Designing a nanobody against a putative Se/S carrier protein

The target is a putative Se/S carrier protein-like domain-containing protein from a Clostridiales bacterium.

Target sequence: MNDYIIAVFSLRTSTMQFNSALNRGGVKSLVIETPKAASASCGISVRFDIKNLERAKDILKQSGIKNFVRFYRVSFMYNQTRLTPVN

Starting nanobody, numbered sequentially like the target: QVQLQESGGGLVQAGGSLRLSCAASGTIISRNLSGWYRQAPGKEREFVATIDKDGSTDYADSVKGRFTISRDNAKNTVYLQMNSLKPEDTAVYYCAVFKLGRVDDPDAKNYWGQGTQVTVSS

Here is the predicted structure of the unmutated complex.
Amino acid sequence: MNDYIIAVFSLRTSTMQFNSALNRGGVKSLVIETPKAASASCGISVRFDIKNLERAKDILKQSGIKNFVRFYRVSFMYNQTRLTPVN
Amino acid sequence: QVQLQESGGGLVQAGGSLRLSCAASGTIISRNLSGWYRQAPGKEREFVATIDKDGSTDYADSVKGRFTISRDNAKNTVYLQMNSLKPEDTAVYYCAVFKLGRVDDPDAKNYWGQGTQVTVSS
């Protein structure tokens, strides 16, 4: 199972805009509840496969979408979910 | 099985109003994040508005003050009231329901309707 990336924004409108931009750009993505460990969130985030991280970064940069907080890598180990900040 | 059916689109003069409806079956609107997106010819689908479980609303800057999202829980229906319409509002409007889950939830899903055409003539 590949790890996921979540993109966290401080505004819900930014989250929805990025989800739309990723799908338009060919990166399959879902809106999900932001894990509690990810602070400074608006409560929803965009999840996509880690293999698309560099493409997602390019789409974000080109989009001009505001209020981006950060990407997190989501890892699954021993029935636990771990979030690691990603630059 | 979730189905979303949009209605209320049509041809309208600039400055006019339309009300779009999205009737849902197989999911409960009041328990999910719901919204409207639109796609103009030759352009990408863009966010328009959302309404959350608690009734909180969010709008794209381009429609703020002109459009109002609402819902009728008894009819399991989401609405988009569009006032002061402009030719640039011309698009196919899609209803969306976001069955949110945790990051690892296999049941988290985004559902889309078939779309309804809105054409605003100058």
């Amino acid at each position: 199972m590949n790890d996921y990336i979540i993109a966290v924004f401080s505004l819900r409108t930014s989250t929805m805009q990025f989800n739309s931009a990723l799908n338009r750009g060919g990166v399959k993505s879902l809106v999900i509840e932001t894990p509690k460990a990810a602070s400074a969130s608006c409560g929803i985030s965009v999840r996509f496969d880690i293999k698309n991280l560099e493409r997602a970064k390019d789409i974000l940069k080109q989009s001009g979408i505001k209020n981006f907080v950060r990407f997190y890598r989501v890892s699954f180990m021993y029935n636990q979910t771990r979030l690691t900040p990603v630059n | 099985q979730v189905q979303l059916q949009e209605s209320g689109g049509g041809l309208v003069q600039a400055g006019g109003s339309l009300r779009l409806s999205c009737a849902a079956s197989g999911t409960i609107i009041s328990r999910n994040l719901s919204g409207w997106y639109r796609q103009a010819p030759g352009k990408e689908r863009e966010f328009v508005a959302t309404i959350d479980k608690d009734g909180s609303t969010d709008y794209a800057d381009s429609v703020k003050g002109r459009f109002t999202i609402s819902r009728d829980n008894a009819k399991n229906t989401v609405y988009l009231q569009m006032n002061s319409l402009k030719p640039e509002d011309t698009a196919v409007y899609y209803c969306a329901v976001f069955k949110l889950g945790r990051v690892d939830d296999p049941d988290a899903k985004n559902y889309w309707g078939q779309g309804t055409q809105v054409t605003v003539s100058s």

All structures and binding outcomes here are computed predictions, not measurements.

Problem: What happens when the nanobody changes from A to L at position 108, in CDR3?

Solution: Predicted affinity holds steady. A108 only grazes the target's L30 and I32, while the longer leucine settles against I32. Elsewhere, the backbone hydrogen bond between binder G101 and target E33 disappears, which may offset the added contact. The starting design remains the reference that variants are built from and compared with.

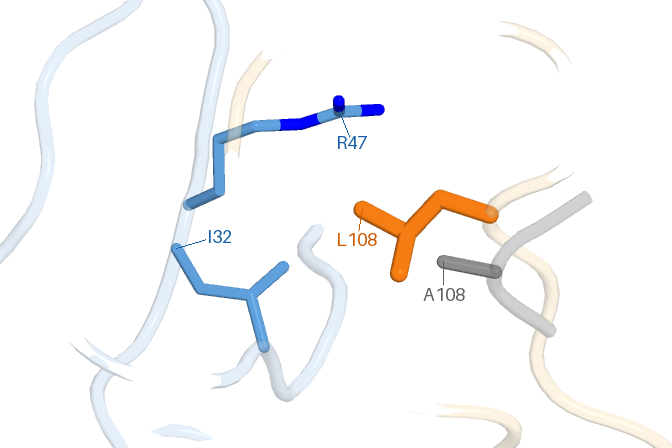
A to L at position 108, with the old side chain in gray, the new one in orange and target I32 and R47 in blue. Only one of the repeated predictions is pictured each time, with dashes for its possible hydrogen bonds; a bond that most other predictions lack is treated as absent in the text.

Problem: How does the design respond to V to F at position 103, also in CDR3?

Solution: There is little change in predicted affinity, so valine stays. V103 rests against target I32, P35, R47 and V74, and its backbone hydrogen-bonds to R47. The ring keeps that bond, P35 and V74, but trades the other packing for I6, T81 and L83. This looks like an even exchange within a largely hydrophobic patch.

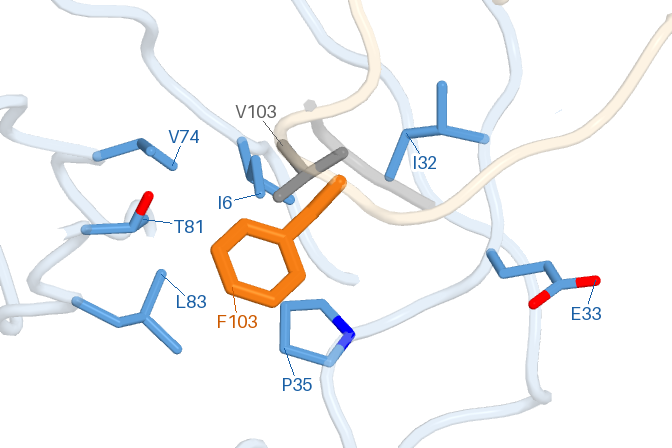
V to F at position 103, among target I6, I32, P35, V74, T81 and L83.

Problem: What about V to M at position 103?

Solution: Predicted affinity is again level, and the reference stands. Flexible methionine lies against target P35, V74, T81 and L83, with a backbone hydrogen bond to Y4 in place of R47. The patch seems to accept nonpolar side chains of quite different shapes.

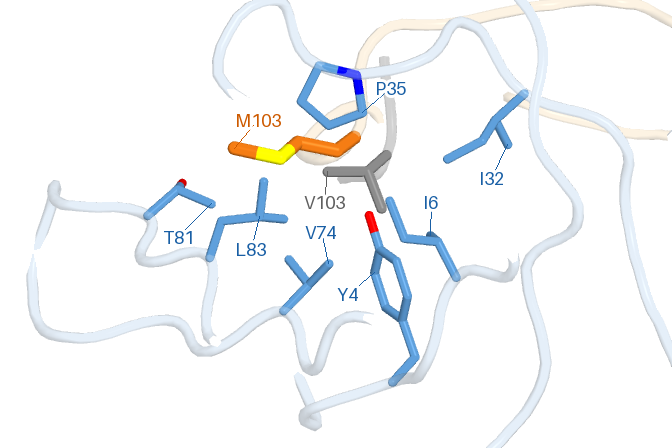
V to M at position 103, with target Y4, P35, V74, T81 and L83.

Problem: What does V to D at position 103 do?

Solution: Predicted affinity falls, and the mutation is dropped. The variant cannot be placed reliably on the target, so its contacts are unknown. A likely cause is the cost of stripping water from a charged group where valine meets I32, P35 and V74, even with target R47 nearby.

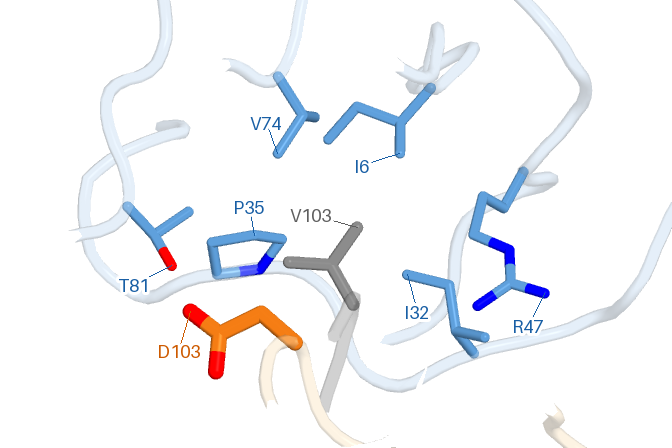
V to D at position 103, overlaid on the reference pose near target I32, P35, R47 and V74.

Problem: Does L to I at position 100, in CDR3, make a difference?

Solution: Predicted affinity rises, and this variant becomes the reference. Leucine contacts target V31 and I32, and isoleucine extends that to E33. Binder N110 gains a hydrogen bond to the target's S29 backbone, while binder T50 and F98 ease away from M16 and V31, respectively. Isoleucine branches close to the backbone and favors extended conformations, which may help it lie along this target strand.

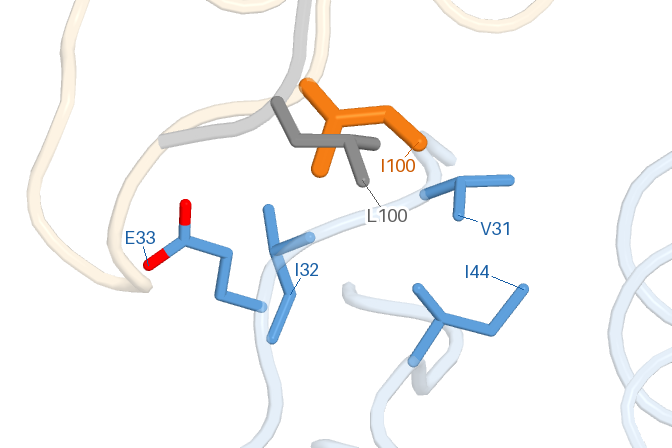
L to I at position 100, beside target V31, I32, E33 and I44.

Problem: How does F to Y at position 98, in CDR3, fare?

Solution: It brings a fall in predicted affinity, so phenylalanine stays. Both rings lean on target M16, and binder T50 even regains its contact there. The contacts do not explain the loss, though the added hydroxyl may be partly buried without a partner.

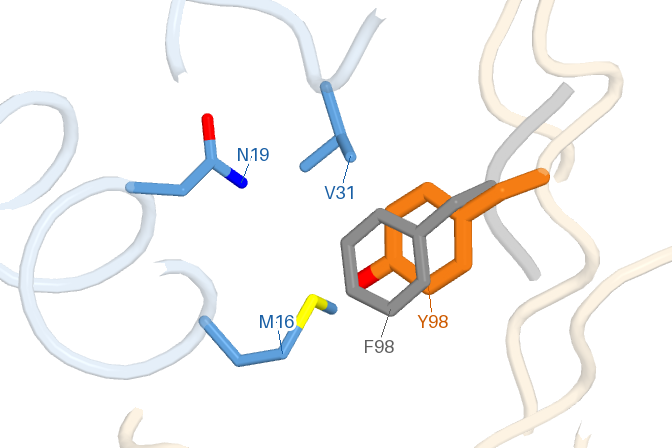
F to Y at position 98, near target M16, N19 and V31.

Problem: What follows from D to F at position 104, in CDR3?

Solution: Predicted affinity rises, giving a new reference. Aspartate touches only target F76, whereas phenylalanine spreads across Y4, V74, S75 and F76. These aromatic and nonpolar neighbors plausibly suit a ring better than a charge. Binder Q39 also picks up a hydrogen bond to target R24.

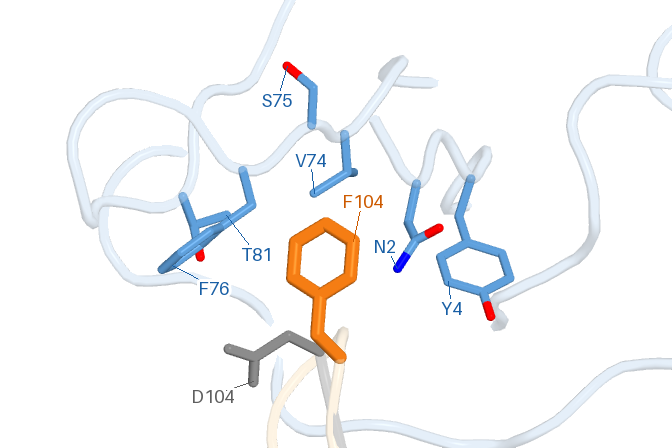
D to F at position 104, with target Y4, V74, S75 and F76.

Problem: With F104 next door, what does V to D at position 103 do now?

Solution: Predicted affinity falls sharply, and valine is retained. Once more, no trustworthy binding arrangement emerges. Valine's contacts with target I32, P35, R47 and V74 are the same as before, and the neighboring ring apparently cannot compensate for a charge in this patch.

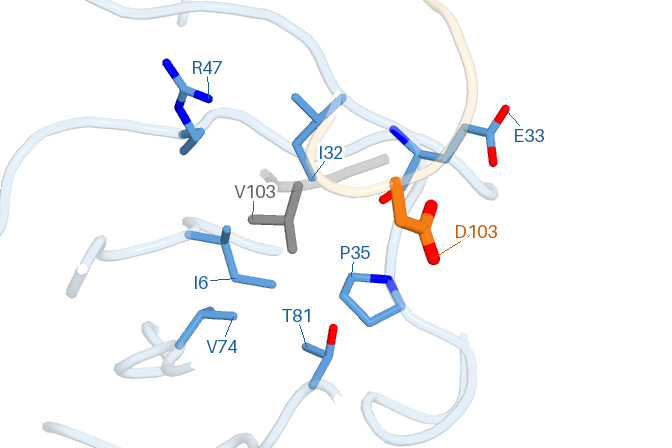
V to D at position 103, overlaid on the F104 reference pose near target I32, P35, R47 and V74.

Problem: What is the effect of N to S at position 110, in CDR3?

Solution: Predicted affinity hardly moves, and the reference is unchanged. Asparagine hydrogen-bonds to the target's S29 backbone and rests on L30, while the shorter serine just brushes L30. The bond from binder Q39 to target R24 goes too. Neither bond seems essential, perhaps because water can replace the lost partners.

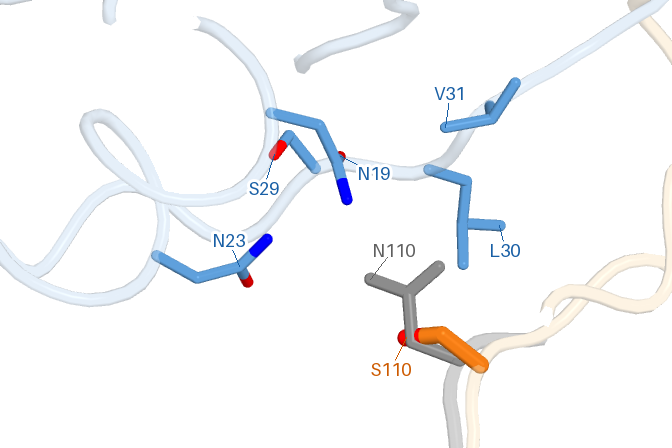
N to S at position 110, near target N19, S29, L30 and V31.

Problem: How does T to M at position 50, in CDR2, play out?

Solution: Predicted affinity rises substantially, and the mutation joins the reference. Threonine scarcely reaches target M16, but methionine lies against target R12, and binder S56 gains a hydrogen bond to that arginine. Binder Y37 and N110 lose packing with M16 and L30, respectively. Arginine has a nonpolar stem beneath its charged tip, and methionine may cover it and steady R12 between its salt-bridge partners, binder D52 and D58.

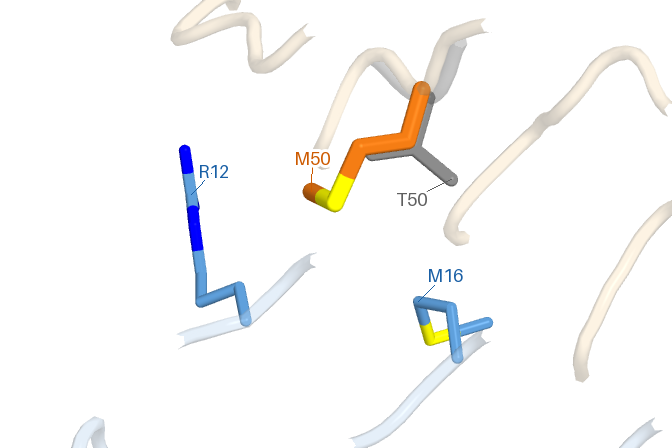
T to M at position 50, with target R12 and M16.

Problem: What comes of S to R at position 56, in CDR2?

Solution: Predicted affinity stays about the same, so serine remains. Its hydrogen bond to target R12 gives way to a glancing contact, and binder D58 loses its packing against R12 but keeps the salt bridge. This suggests the serine's bond is not the main source of methionine's benefit.

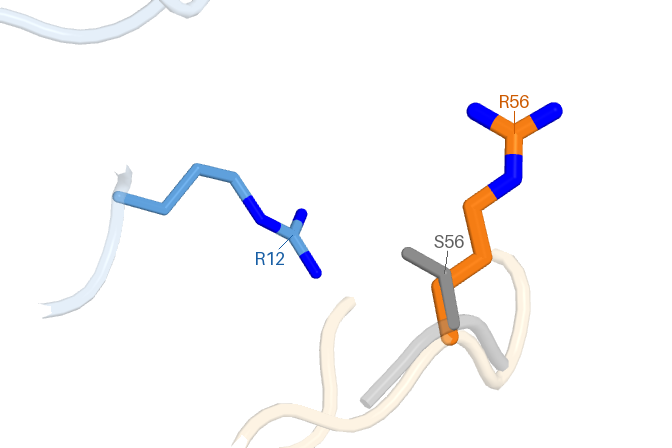
S to R at position 56, beside target R12.

Problem: And T to E at position 57, the next residue in CDR2?

Solution: The mutation leaves predicted affinity flat and is not kept. Threonine and glutamate both only skim target R12, and binder D58 again loses packing there. No new salt bridge forms, so being near an opposite charge seems not to be enough.

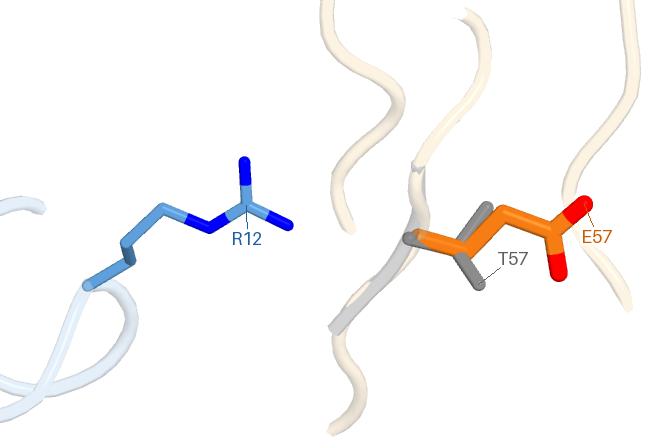
T to E at position 57, near target R12.

Problem: Back in CDR3, what does A to S at position 108 change?

Solution: Predicted affinity is essentially unmoved, and alanine stays. Either residue makes only faint contact with target L30, V31 and I32. Binder I100 gains contact with target I44, while binder D58 loosens against R12. Since leucine was also neutral, position 108 looks peripheral.

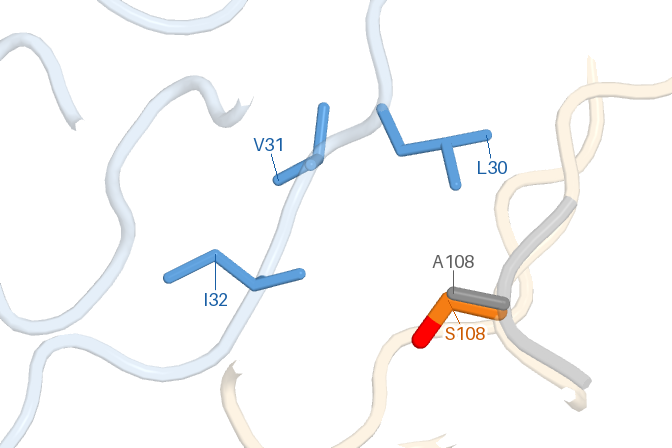
A to S at position 108, near target L30, V31 and I32.

Problem: What happens with D to Y at position 58, in CDR2?

Solution: Predicted affinity falls steeply, so aspartate is kept. D58 touches target R12 and T13 and forms a salt bridge with R12. Tyrosine still leans on R12 but has no charge to pair with it. Binder S56 loses its bond to R12 and binder V103 its contact with P35, while new packing on target M16 and L30 fails to compensate. The missing salt bridge is the likeliest cause.

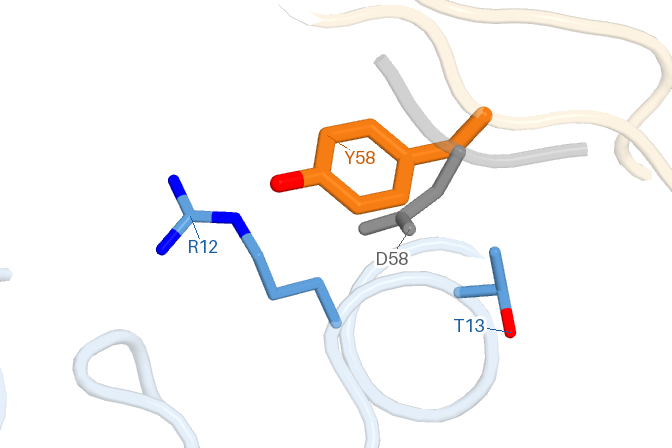
D to Y at position 58, with target R12 and T13.

Problem: In the current reference, what does I to L at position 100 do?

Solution: Reverting to leucine makes predicted affinity fall, so isoleucine stays. Contact with target V31, I32 and E33 shrinks to V31 alone. Other contacts shift both ways: binder F98 regains V31, for example, while binder V103 loses I32. The preference for isoleucine holds in both backgrounds, supporting the idea that its shape fits this strand.

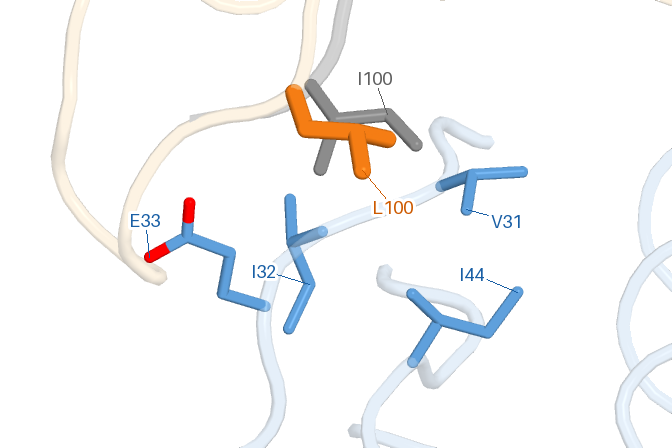
I to L at position 100, beside target V31, I32, E33 and I44.

Problem: How does the design respond to D to P at position 58?

Solution: The fall in predicted affinity is large, and the reference stands. Proline keeps contact with target T13 but leaves R12, and binder S56 again loses its hydrogen bond. Proline may also strain the backbone, but tyrosine and proline share the loss of the salt bridge, which points to the charge.

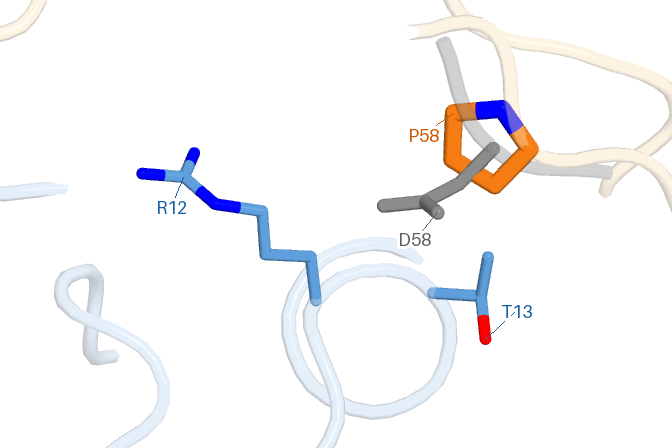
D to P at position 58, with target R12 and T13.

The best design overall carries L to I at position 100, D to F at position 104 and T to M at position 50. Its predicted affinity is far above that of the start, and its interface is modelled with confidence.

Final sequence: QVQLQESGGGLVQAGGSLRLSCAASGTIISRNLSGWYRQAPGKEREFVAMIDKDGSTDYADSVKGRFTISRDNAKNTVYLQMNSLKPEDTAVYYCAVFKIGRVFDPDAKNYWGQGTQVTVSS

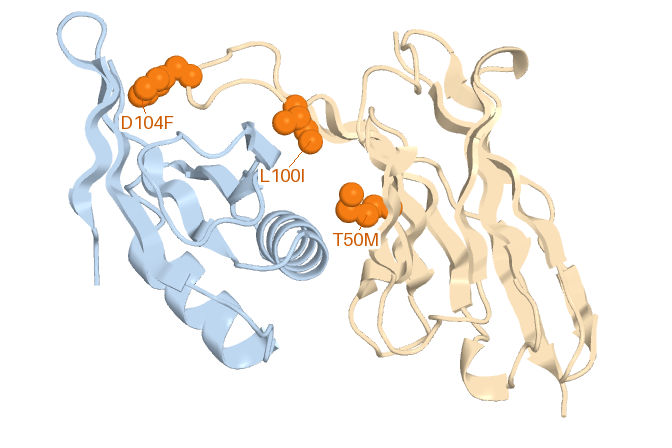
The final complex, with the target in pale blue, the nanobody in pale orange and the mutated side chains as orange spheres.

Around target R12, the predictions favor a long nonpolar side chain at binder position 50 and an aspartate at 58. Binder D52 also pairs with R12, and binder L33, F47 and F98 surround target M16, though only F98 among these is varied.

In CDR3, they favor isoleucine at 100 along target V31 to E33, a nonpolar residue at 103 against P35 and V74, and phenylalanine at 104 against Y4 and F76. Binder positions 56, 57, 108 and 110 tolerate the changes tried without gaining from them. The changes to avoid are removing the acid at 58, placing one at 103, adding a hydroxyl to F98 and returning to leucine at 100.